Substitutions in an antibody Fv against methylthioribose kinase

The starting design is an antibody Fv of 232 residues, modelled against methylthioribose kinase from Bacillaceae, of which the sequence here may be a single domain. All structures and binding effects are computed, and none comes from an experiment. Residues are numbered sequentially along each chain, with no antibody numbering scheme.

Target: MIQRFILLGEGYTDLYELFEIARTNQRRLLRLVQLDTVISGQKKSSLVVILQPAEPGKLMPLYLSLEGVYPPEEKETERYQLFEQLSHELDAPIHRLEVKPSADFNELELYFQYVIGVLRLNRFIPPLQ

Starting design: VH: QVQLVQSGAEVKKPGASVKVSCKASGYDINLKYMHWVRQAPGQGLEWMGRIDPLQGETKYAPRLQDRVTMTRDTSTSTVYMELSSLRSEDTAVYYCARPGSSDRGEGDYWGQGTTVTVSS VL: DVVMTQSPLSLPVTLGQPASISCKSSQSLKFTKGKNGLNWFQQRPGQSPRRLIYEASNRASGVPDRFSGSGSGTDFTLKISRVEAEDVGVYYCMQEFKDPYTFGQGTRLEIK

Predicted structure:
């Protein structure tokens, strides 16, 4: 089984595409994840939709909206309210986790390896075999 | 097959606490909320709250939030509901429930219920 | 809190005849994509509740097709096309749109 981030959009997050991936793949939905972090000096959250593999032993995709949203503690936004509505609609918990800023990493690939490690340690995704 | 098995009936005095267990099998409890619902004799259903078993995060009905605590033990696939400062009106059948997946047409999974009687 | 109001609260029905139960919410239960966070439950005497209808109109697995749900927003209806003896019990609507989740008062269905 391969666990890999799939970054949505270049330069901007496409939150509506992320939410639609969760809706259209509800049977495979593993987790809705909110990664609390710092982006450009501001407390923000990247959002992840994790799906189970389409076939056993294949790719477990982690769809990522990196530039994310403001968490409700920072300010109330329509985008975050839509994420909360998605959680109710799908009866899926929003799982929150604090992570280092992506800017602390020289390459995005290293950041992804770091985040996958944190997700495994917190049992958000299965460990490697 | 999904199954929820609750602890046995309890008789308590006013002011005591009760802790009801709900053991899940047939699925990974870390994937779904577990809800608690109660029903006093001859009365309707009351949602008490829910727990996210992975992180232990809870949401409680405002009427109960000062007295209810929901916890879990993921190593035994068990969730717990504790109600403190019991009153006679807390006499009820207590259910744990995991809602089915709507996109699969899956029905709900309910525990068998736990009768809690609060009497002097 | 979202208030759920059922009518009637008592529903005597002749076997083989239709039954209809109304549920009204104090606010819209419609999600952004148009699904409604409204469920119908049946509780037979001495049993745990059983979900009949989810998302206002979809039958849960194993529910006979004589049960149907309709409505949107704030007004919802459960219909039984031909009541059978096994349908005796209490029927609840329940919203799962907004915390805290809330039930209607229940409708007792009886055979007269």
């Amino acid at each position: 089984m391969i666990q890999r981030f799939i970054l949505l959009g270049e330069g901007y997050t496409d939150l509506y595409e992320l939410f639609e991936i969760a809706r259209t793949n509800q049977r495979r939905l593993l987790r809705l994840v909110q990664l609390d972090t710092v982006i450009s000096g501001q407390k923000k959250s990247s959002l992840v939709v994790i799906l189970q593999p389409a076939e056993p032993g294949k790719l477990m995709p982690l769809y990522l909206s990196l530039e994310g949203v403001y968490p409700p503690e920072e300010k109330e936004t329509e985008r975050y309210q839509l994420f909360e509505q998605l959680s109710h609609e799908l009866d899926a918990p929003i799982h929150r986790l604090e992570v280092k800023p992506s800017a602390d990493f020289n390459e995005l690939e290293l950041y992804f390896q770091y985040v996958i490690g944190v997700l495994r340690l917190n049992r958000f995704i299965p460990p490697l075999q | 097959q999904v199954q929820l098995v609750q602890s046995g009936a309890e008789v308590k005095k006013p002011g005591a606490s009760v802790k009801v267990s709900c053991k899940a099998s047939g699925y990974d409890i870390n994937l779904k909320y577990m809800h608690w619902v109660r029903q006093a004799p001859g009365q309707g259903l009351e949602w008490m709250g829910r727990i996210d078993p992975l992180q232990g995060e809870t949401k409680y009905a405002p009427r109960l939030q000062d007295r209810v605590t929901m916890t879990r033990d993921t190593s035994t696939s068990t969730v717990y509901m504790e109600l403190s400062s019991l009153r006679s009106e807390d006499t009820a059948v207590y259910y744990c429930a995991r809602p089915g997946s709507s996109d699969r047409g899956e029905g709900d999974y309910w525990g068998q219920g736990t009768t809690v009687t609060v009497s002097s | 809190d979202v208030v759920m109001t059922q009518s009637p609260l008592s529903l005597p029905v002749t076997l083989g005849q239709p039954a209809s139960i109304s549920c009204k919410s104090s606010q819209s239960l419609k999600f952004t994509k148009g699904k409604n966070g409204l469920n119908w439950f049946q509780q037979r005497p001495g049993q745990s509740p059983r979900r009949l209808i989810y998302e206002a109109s979809n039958r849960a697995s194993g529910v006979p097709d004589r049960f149907s749900g309709s409505g949107s927003g704030t007004d919802f209806t459960l219909k039984i096309s031909r009541v059978e003896a096994e349908d005796v019990g209490v029927y609840y609507c329940m919203q799962e749109f907004k915390d805290p989740y809330t039930f209607g008062q229940g409708t007792r269905l009886e055979i007269k």

VH sits mainly on strands and loops of the target. VH Y33 and D52 rest against target P93, and VH D52 hydrogen bonds to target H95. VH L54 and Q55 cover target H95 and F124, with VH Q55 also bonding to the backbone of target R96. The backbone of VH N30 bonds to target R31, while CDR-H3 reaches target Q26, R27 and D91.

VL takes the helical side. VL F31 and Y101 meet at target H88, VL F31 and K35 lie against target E89, VL T32 hydrogen bonds to target Q85, and VL K33 forms a salt bridge with target E20.

1. The first step is VL K35H, replacing the CDR-L1 lysine that lies against target E89. The result is a predicted loss, and the starting design stays. The variant cannot be placed reliably on the target, so its contacts are unknown. A long, positive lysine probably suits the neighbouring glutamate better than a shorter, mostly neutral histidine.

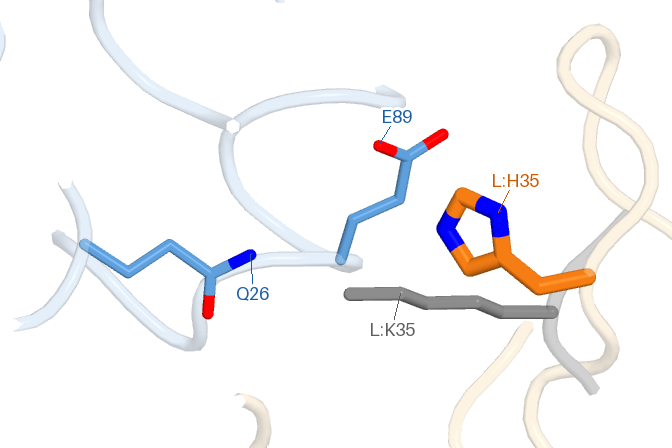
VL K35H near target Q26 and E89, with the old side chain in gray, the new one in orange and target residues in blue. Each close-up shows one of several predicted models, with close polar atoms joined by dashes; the text goes by what most predictions agree on, which may be fewer bonds.

2. VH K32R+L54Y changes a CDR-H1 lysine that only grazes target D91 and the CDR-H2 leucine resting on target H95 and F124. The pair is predicted to weaken binding greatly and is dropped. No trustworthy pose emerges. Tyrosine may be too bulky for the leucine's place, but its effect cannot be separated from the arginine's.

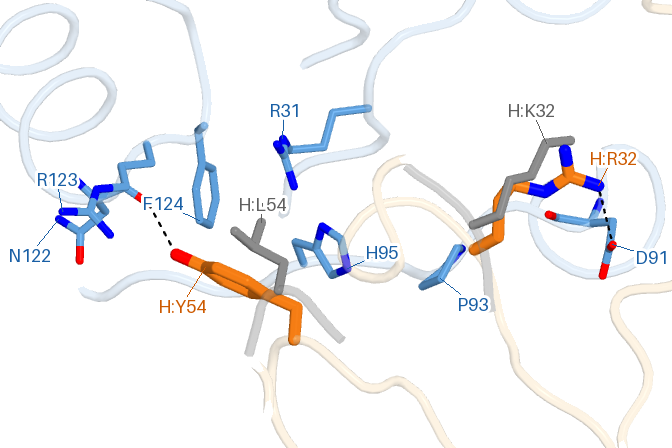
VH K32R+L54Y, with target residues including D91, P93, H95 and F124.

3. VL E96L replaces a CDR-L3 glutamate that has only marginal contact with target H88. This brings a large predicted gain and becomes the best design so far. The leucine hardly touches target H88 either. Elsewhere, VH R104 picks up target Q26, while VH D103 lets go of target Q26 and R27. These contacts do not explain so large a gain. One possibility is that a nonpolar residue supports the surrounding loops better than a charged one.

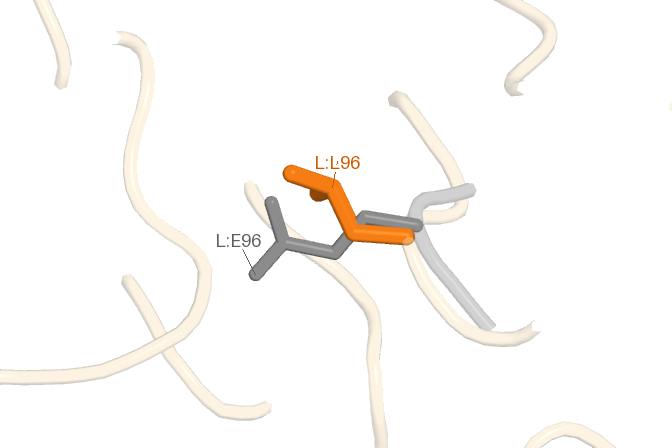
VL E96L, with no target residue close enough to be drawn.

4. With VL E96L carried forward, VH Y33M + VL Y101S replaces two tyrosines. The first rests on target P93, and the second both contacts and hydrogen bonds to target H88. A large predicted loss follows, so neither substitution is kept. The pose is uncertain. Aromatic rings pack well against proline and histidine, and losing either ring could be responsible.

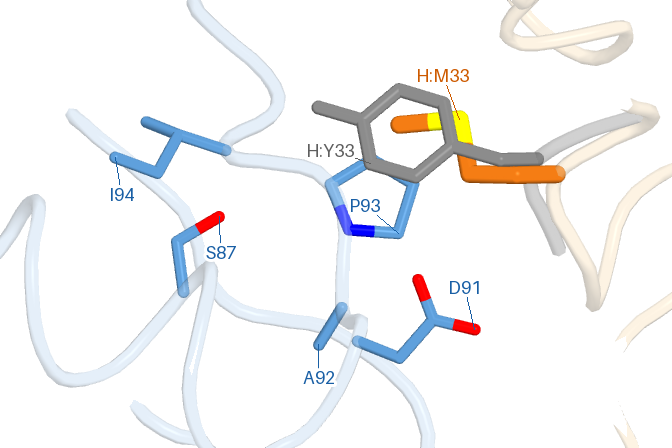
VH Y33M laid onto the earlier design's pose, near target D91, A92, P93 and I94.

5. VH S101T alters a CDR-H3 serine that, in the best design so far, hydrogen bonds to the backbone of target H88 and E89. Predicted binding is essentially unchanged, and serine stays. Threonine makes the same bonds, and VH Y33 adds contact with target A92. The hydroxyl is preserved, and the extra methyl group seems to be tolerated without helping.

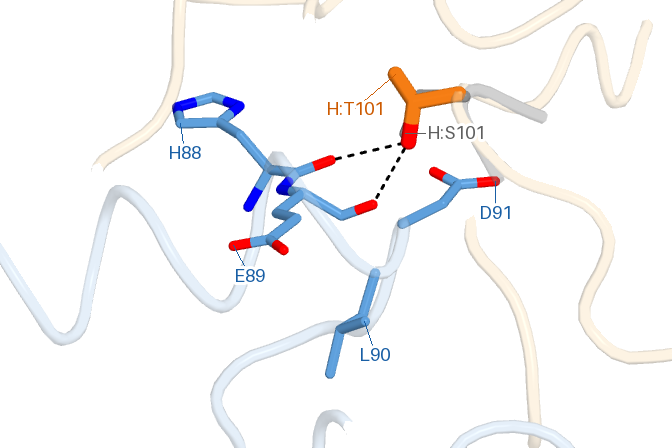
VH S101T beside target H88, E89, L90 and D91.

6. In CDR-H2, VH Q55E changes the glutamine that lies on target H95 and F124 and bonds to the backbone of target R96. It is predicted to weaken binding sharply and is set aside. There is no dependable pose to inspect, but the chemistry suggests a reason. Glutamate has nearly the same shape, yet cannot donate a hydrogen bond to a backbone carbonyl, and its charge is costly to bury.

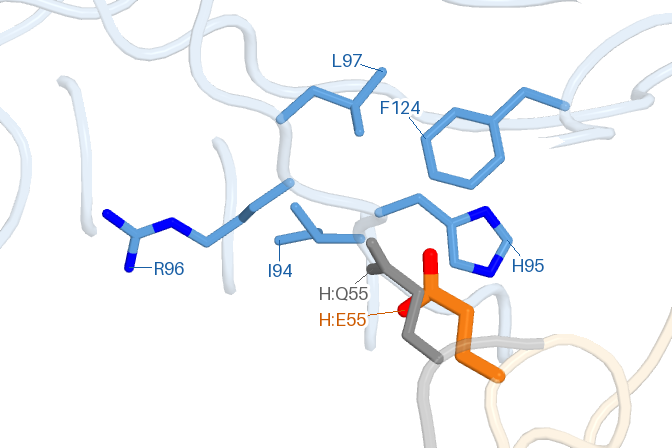
VH Q55E with target I94, H95, R96, L97 and F124.

7. VH Y33I + VL K33E replaces the tyrosine on target P93 and the lysine that pairs with target E20 and leans on target R23. The outcome is a large predicted loss, leaving the best design so far in place. The variant has no reliable placement. Reversing the charge could repel target E20, and isoleucine lacks a flat face for the proline, so either may contribute.

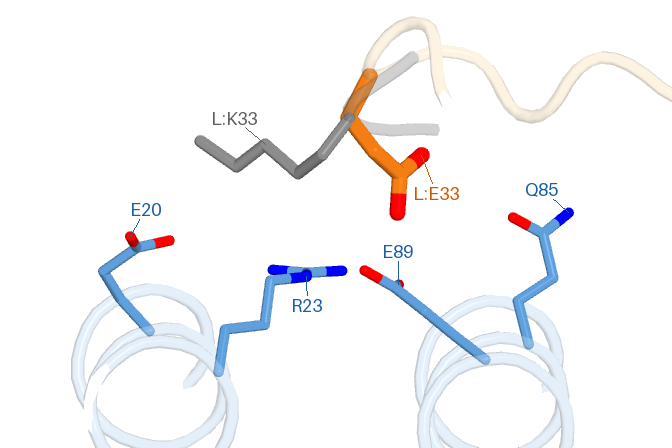
VL K33E laid onto the earlier design's pose, near target E20, R23, Q85 and E89.

8. VH Y33L + VL F31L puts leucine in place of the tyrosine on target P93 and the phenylalanine spanning target Q85, H88 and E89. Together they are predicted to weaken binding by a wide margin and are discarded. Again, no clear pose results. Hydrophobic character alone appears insufficient at one or both sites, perhaps because ring size and shape matter.

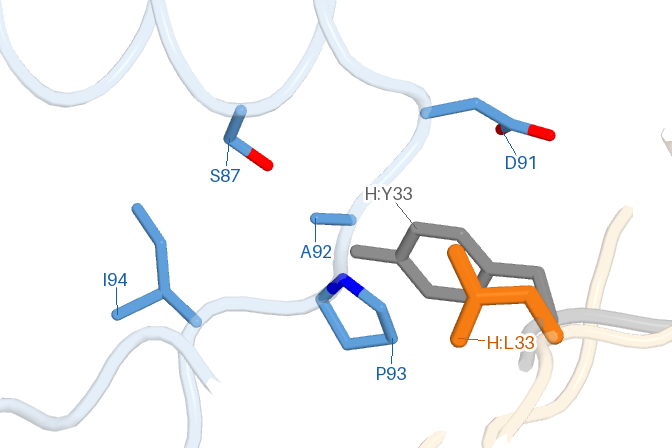
VH Y33L laid onto the earlier design's pose, with target residues including S87, A92 and P93.

9. VH G107H adds a side chain at a CDR-H3 position with no persistent target contact. This gives a predicted loss, so glycine remains. Histidine makes no lasting contact either, but the loop's contacts change: VH P99 meets target D91, and VH D103 takes over target Q26 from VH R104 and bonds to the backbone of target R27. The cost may lie in loop shape, since glycine allows backbone angles that other residues resist.

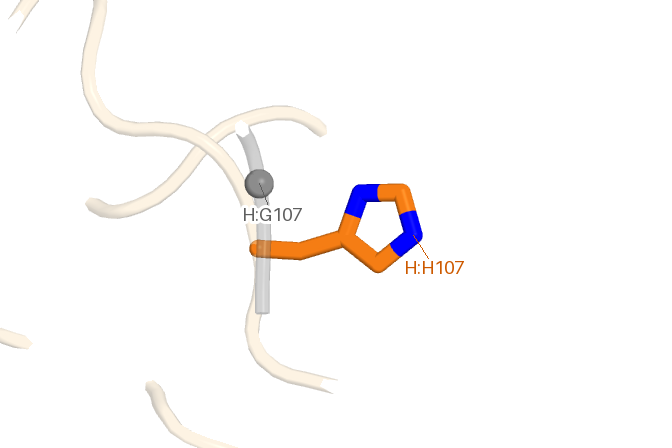
VH G107H, with no target residue near enough to appear.

10. VH Y33E+S101N changes the tyrosine on target P93 and the serine bonded to the backbone of target H88 and E89. The predicted loss is large, and the pair is dropped. The pose shifts: VH E33 still touches target P93, but VH N101 has no stable contact and VL T32 loses its bond to target Q85. A carboxylate is probably a poor partner for proline, though the asparagine may share the blame.

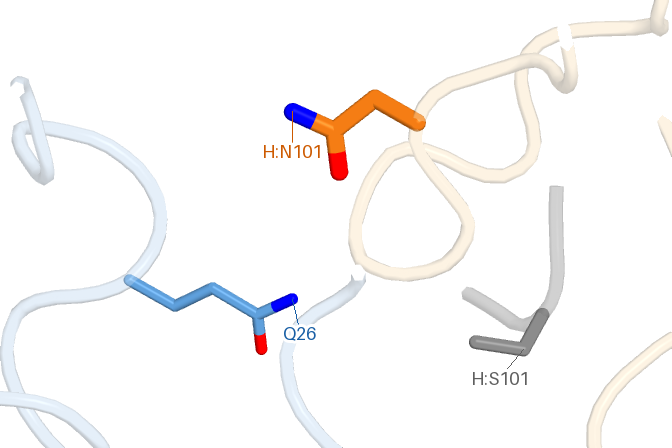
VH S101N near target Q26, with the old binder laid onto the new pose.

11. VH S102K replaces a CDR-H3 serine that brushes target Q26, E89 and L90. The substitution is predicted to weaken binding and is not kept. Lysine bonds to the backbone of target E89, VH Y33 gains target A92, VH L54 gains target R31, and target Q26 passes from VH R104 to VH D103. The added contacts do not account for a loss, but confining a long, charged side chain here may cost more than they return.

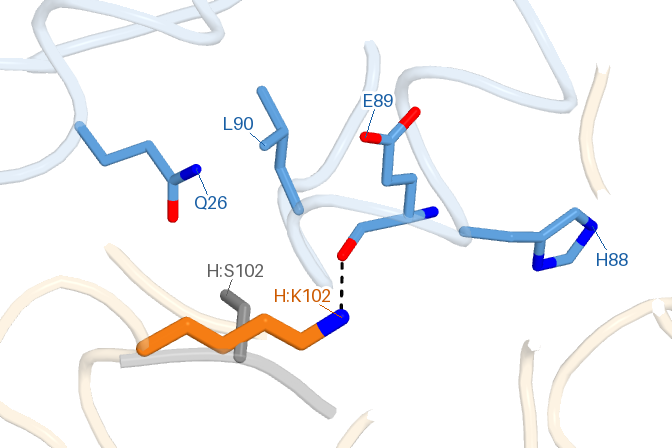
VH S102K among target Q26, H88, E89 and L90.

12. VH N30T changes the CDR-H1 asparagine that bonds to target R31 through its backbone. A predicted gain makes this the best design so far. Threonine keeps the backbone bond and adds a side-chain hydrogen bond to the same arginine, while VH Y33 gains contact with target A92. The short side chain likely holds its hydroxyl where the arginine can reach it.

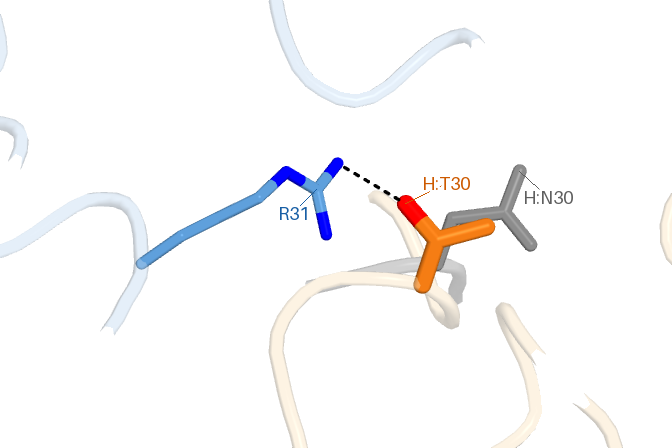
VH N30T beside target R31.

13. On the design carrying VL E96L and VH N30T, VH K32Y+S101G replaces a lysine that skims target P93 and the serine bonded to the backbone of target H88 and E89. The pair is predicted to strengthen binding, and both are carried forward. VH Y32 only grazes target D91 and P93, and VH G101 gives up the serine's bonds. Their neighbours change too: VH L31 now meets target R31, and VH S102 trades its bond to target Q26 for contact with target L90 and a bond to its backbone. VH Y33 loses target A92, and VH R104 loses target Q26. Glycine may let the loop settle differently, but neither substitution can be credited alone.

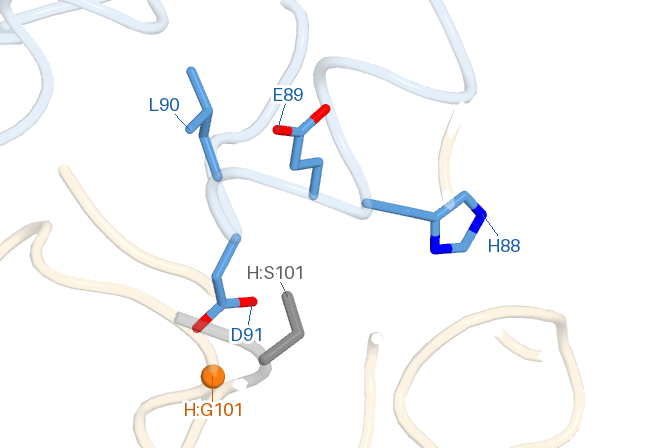
VH S101G with target H88, E89, L90 and D91.

14. VL E55S shortens a CDR-L2 glutamate in faint contact with target Q26. Predicted binding stays about level, so glutamate is retained. Serine makes no consistent target contact, which suggests that this peripheral position contributes little with either residue.

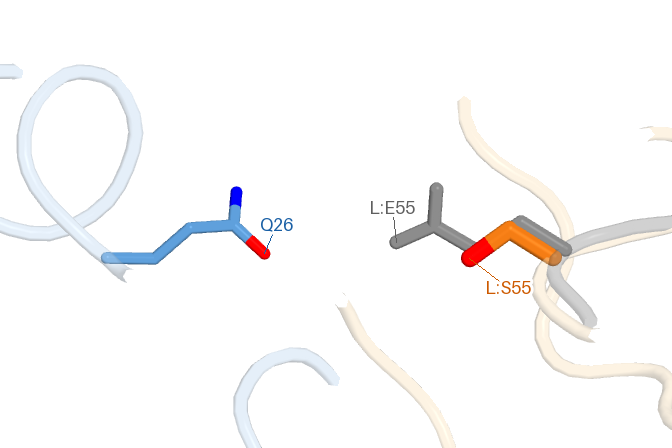
VL E55S near target Q26.

The best design overall carries VH N30T+K32Y+S101G and VL E96L. It shows a large predicted gain over the start, and its interface is modelled with confidence.

Final design: VH: QVQLVQSGAEVKKPGASVKVSCKASGYDITLYYMHWVRQAPGQGLEWMGRIDPLQGETKYAPRLQDRVTMTRDTSTSTVYMELSSLRSEDTAVYYCARPGGSDRGEGDYWGQGTTVTVSS VL: DVVMTQSPLSLPVTLGQPASISCKSSQSLKFTKGKNGLNWFQQRPGQSPRRLIYEASNRASGVPDRFSGSGSGTDFTLKISRVEAEDVGVYYCMQLFKDPYTFGQGTRLEIK

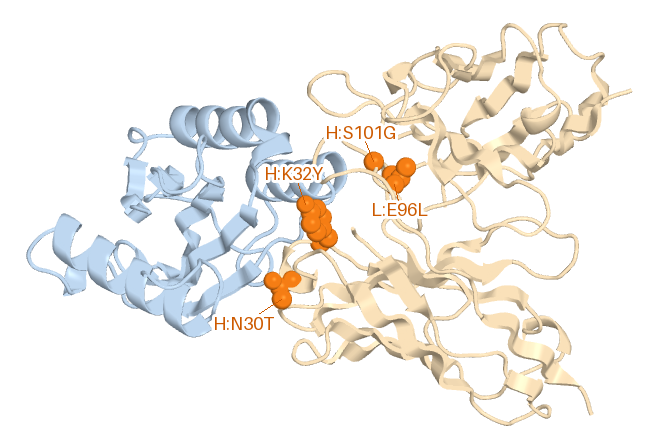
The whole final complex, with the target in pale blue, the binder in pale orange and side chains that differ from the start as orange spheres.

The predictions favor a binder that holds both the target's P93 and H95 region and its helix around H88. On the VH side, that means an aromatic Y33 on target P93, D52 bonding to target H95, a compact hydrophobic L54 on target H95 and F124, a neutral amide at position 55, and a small hydroxyl at position 30 for target R31. On the VL side, they favor the rings of F31 and Y101 at target H88, lysines at positions 33 and 35, and leucine over glutamate at position 96. The preferences at VH 30 and 55 and VL 35 and 96 rest on single substitutions, while the others come from paired changes or modelled contacts alone.

Between these patches, the favored CDR-H3 keeps small residues at VH 101, 102 and 107. In the final model, VH D103 forms a salt bridge with target R27, and VH R104 bonds to the backbone of target L29, L30 and D91. The predictions argue against removing the interface rings, placing a negative charge at VH 55 and possibly at VH 33 or VL 33, and adding bulk at VH 102 or 107, even when that bulk brings new contacts.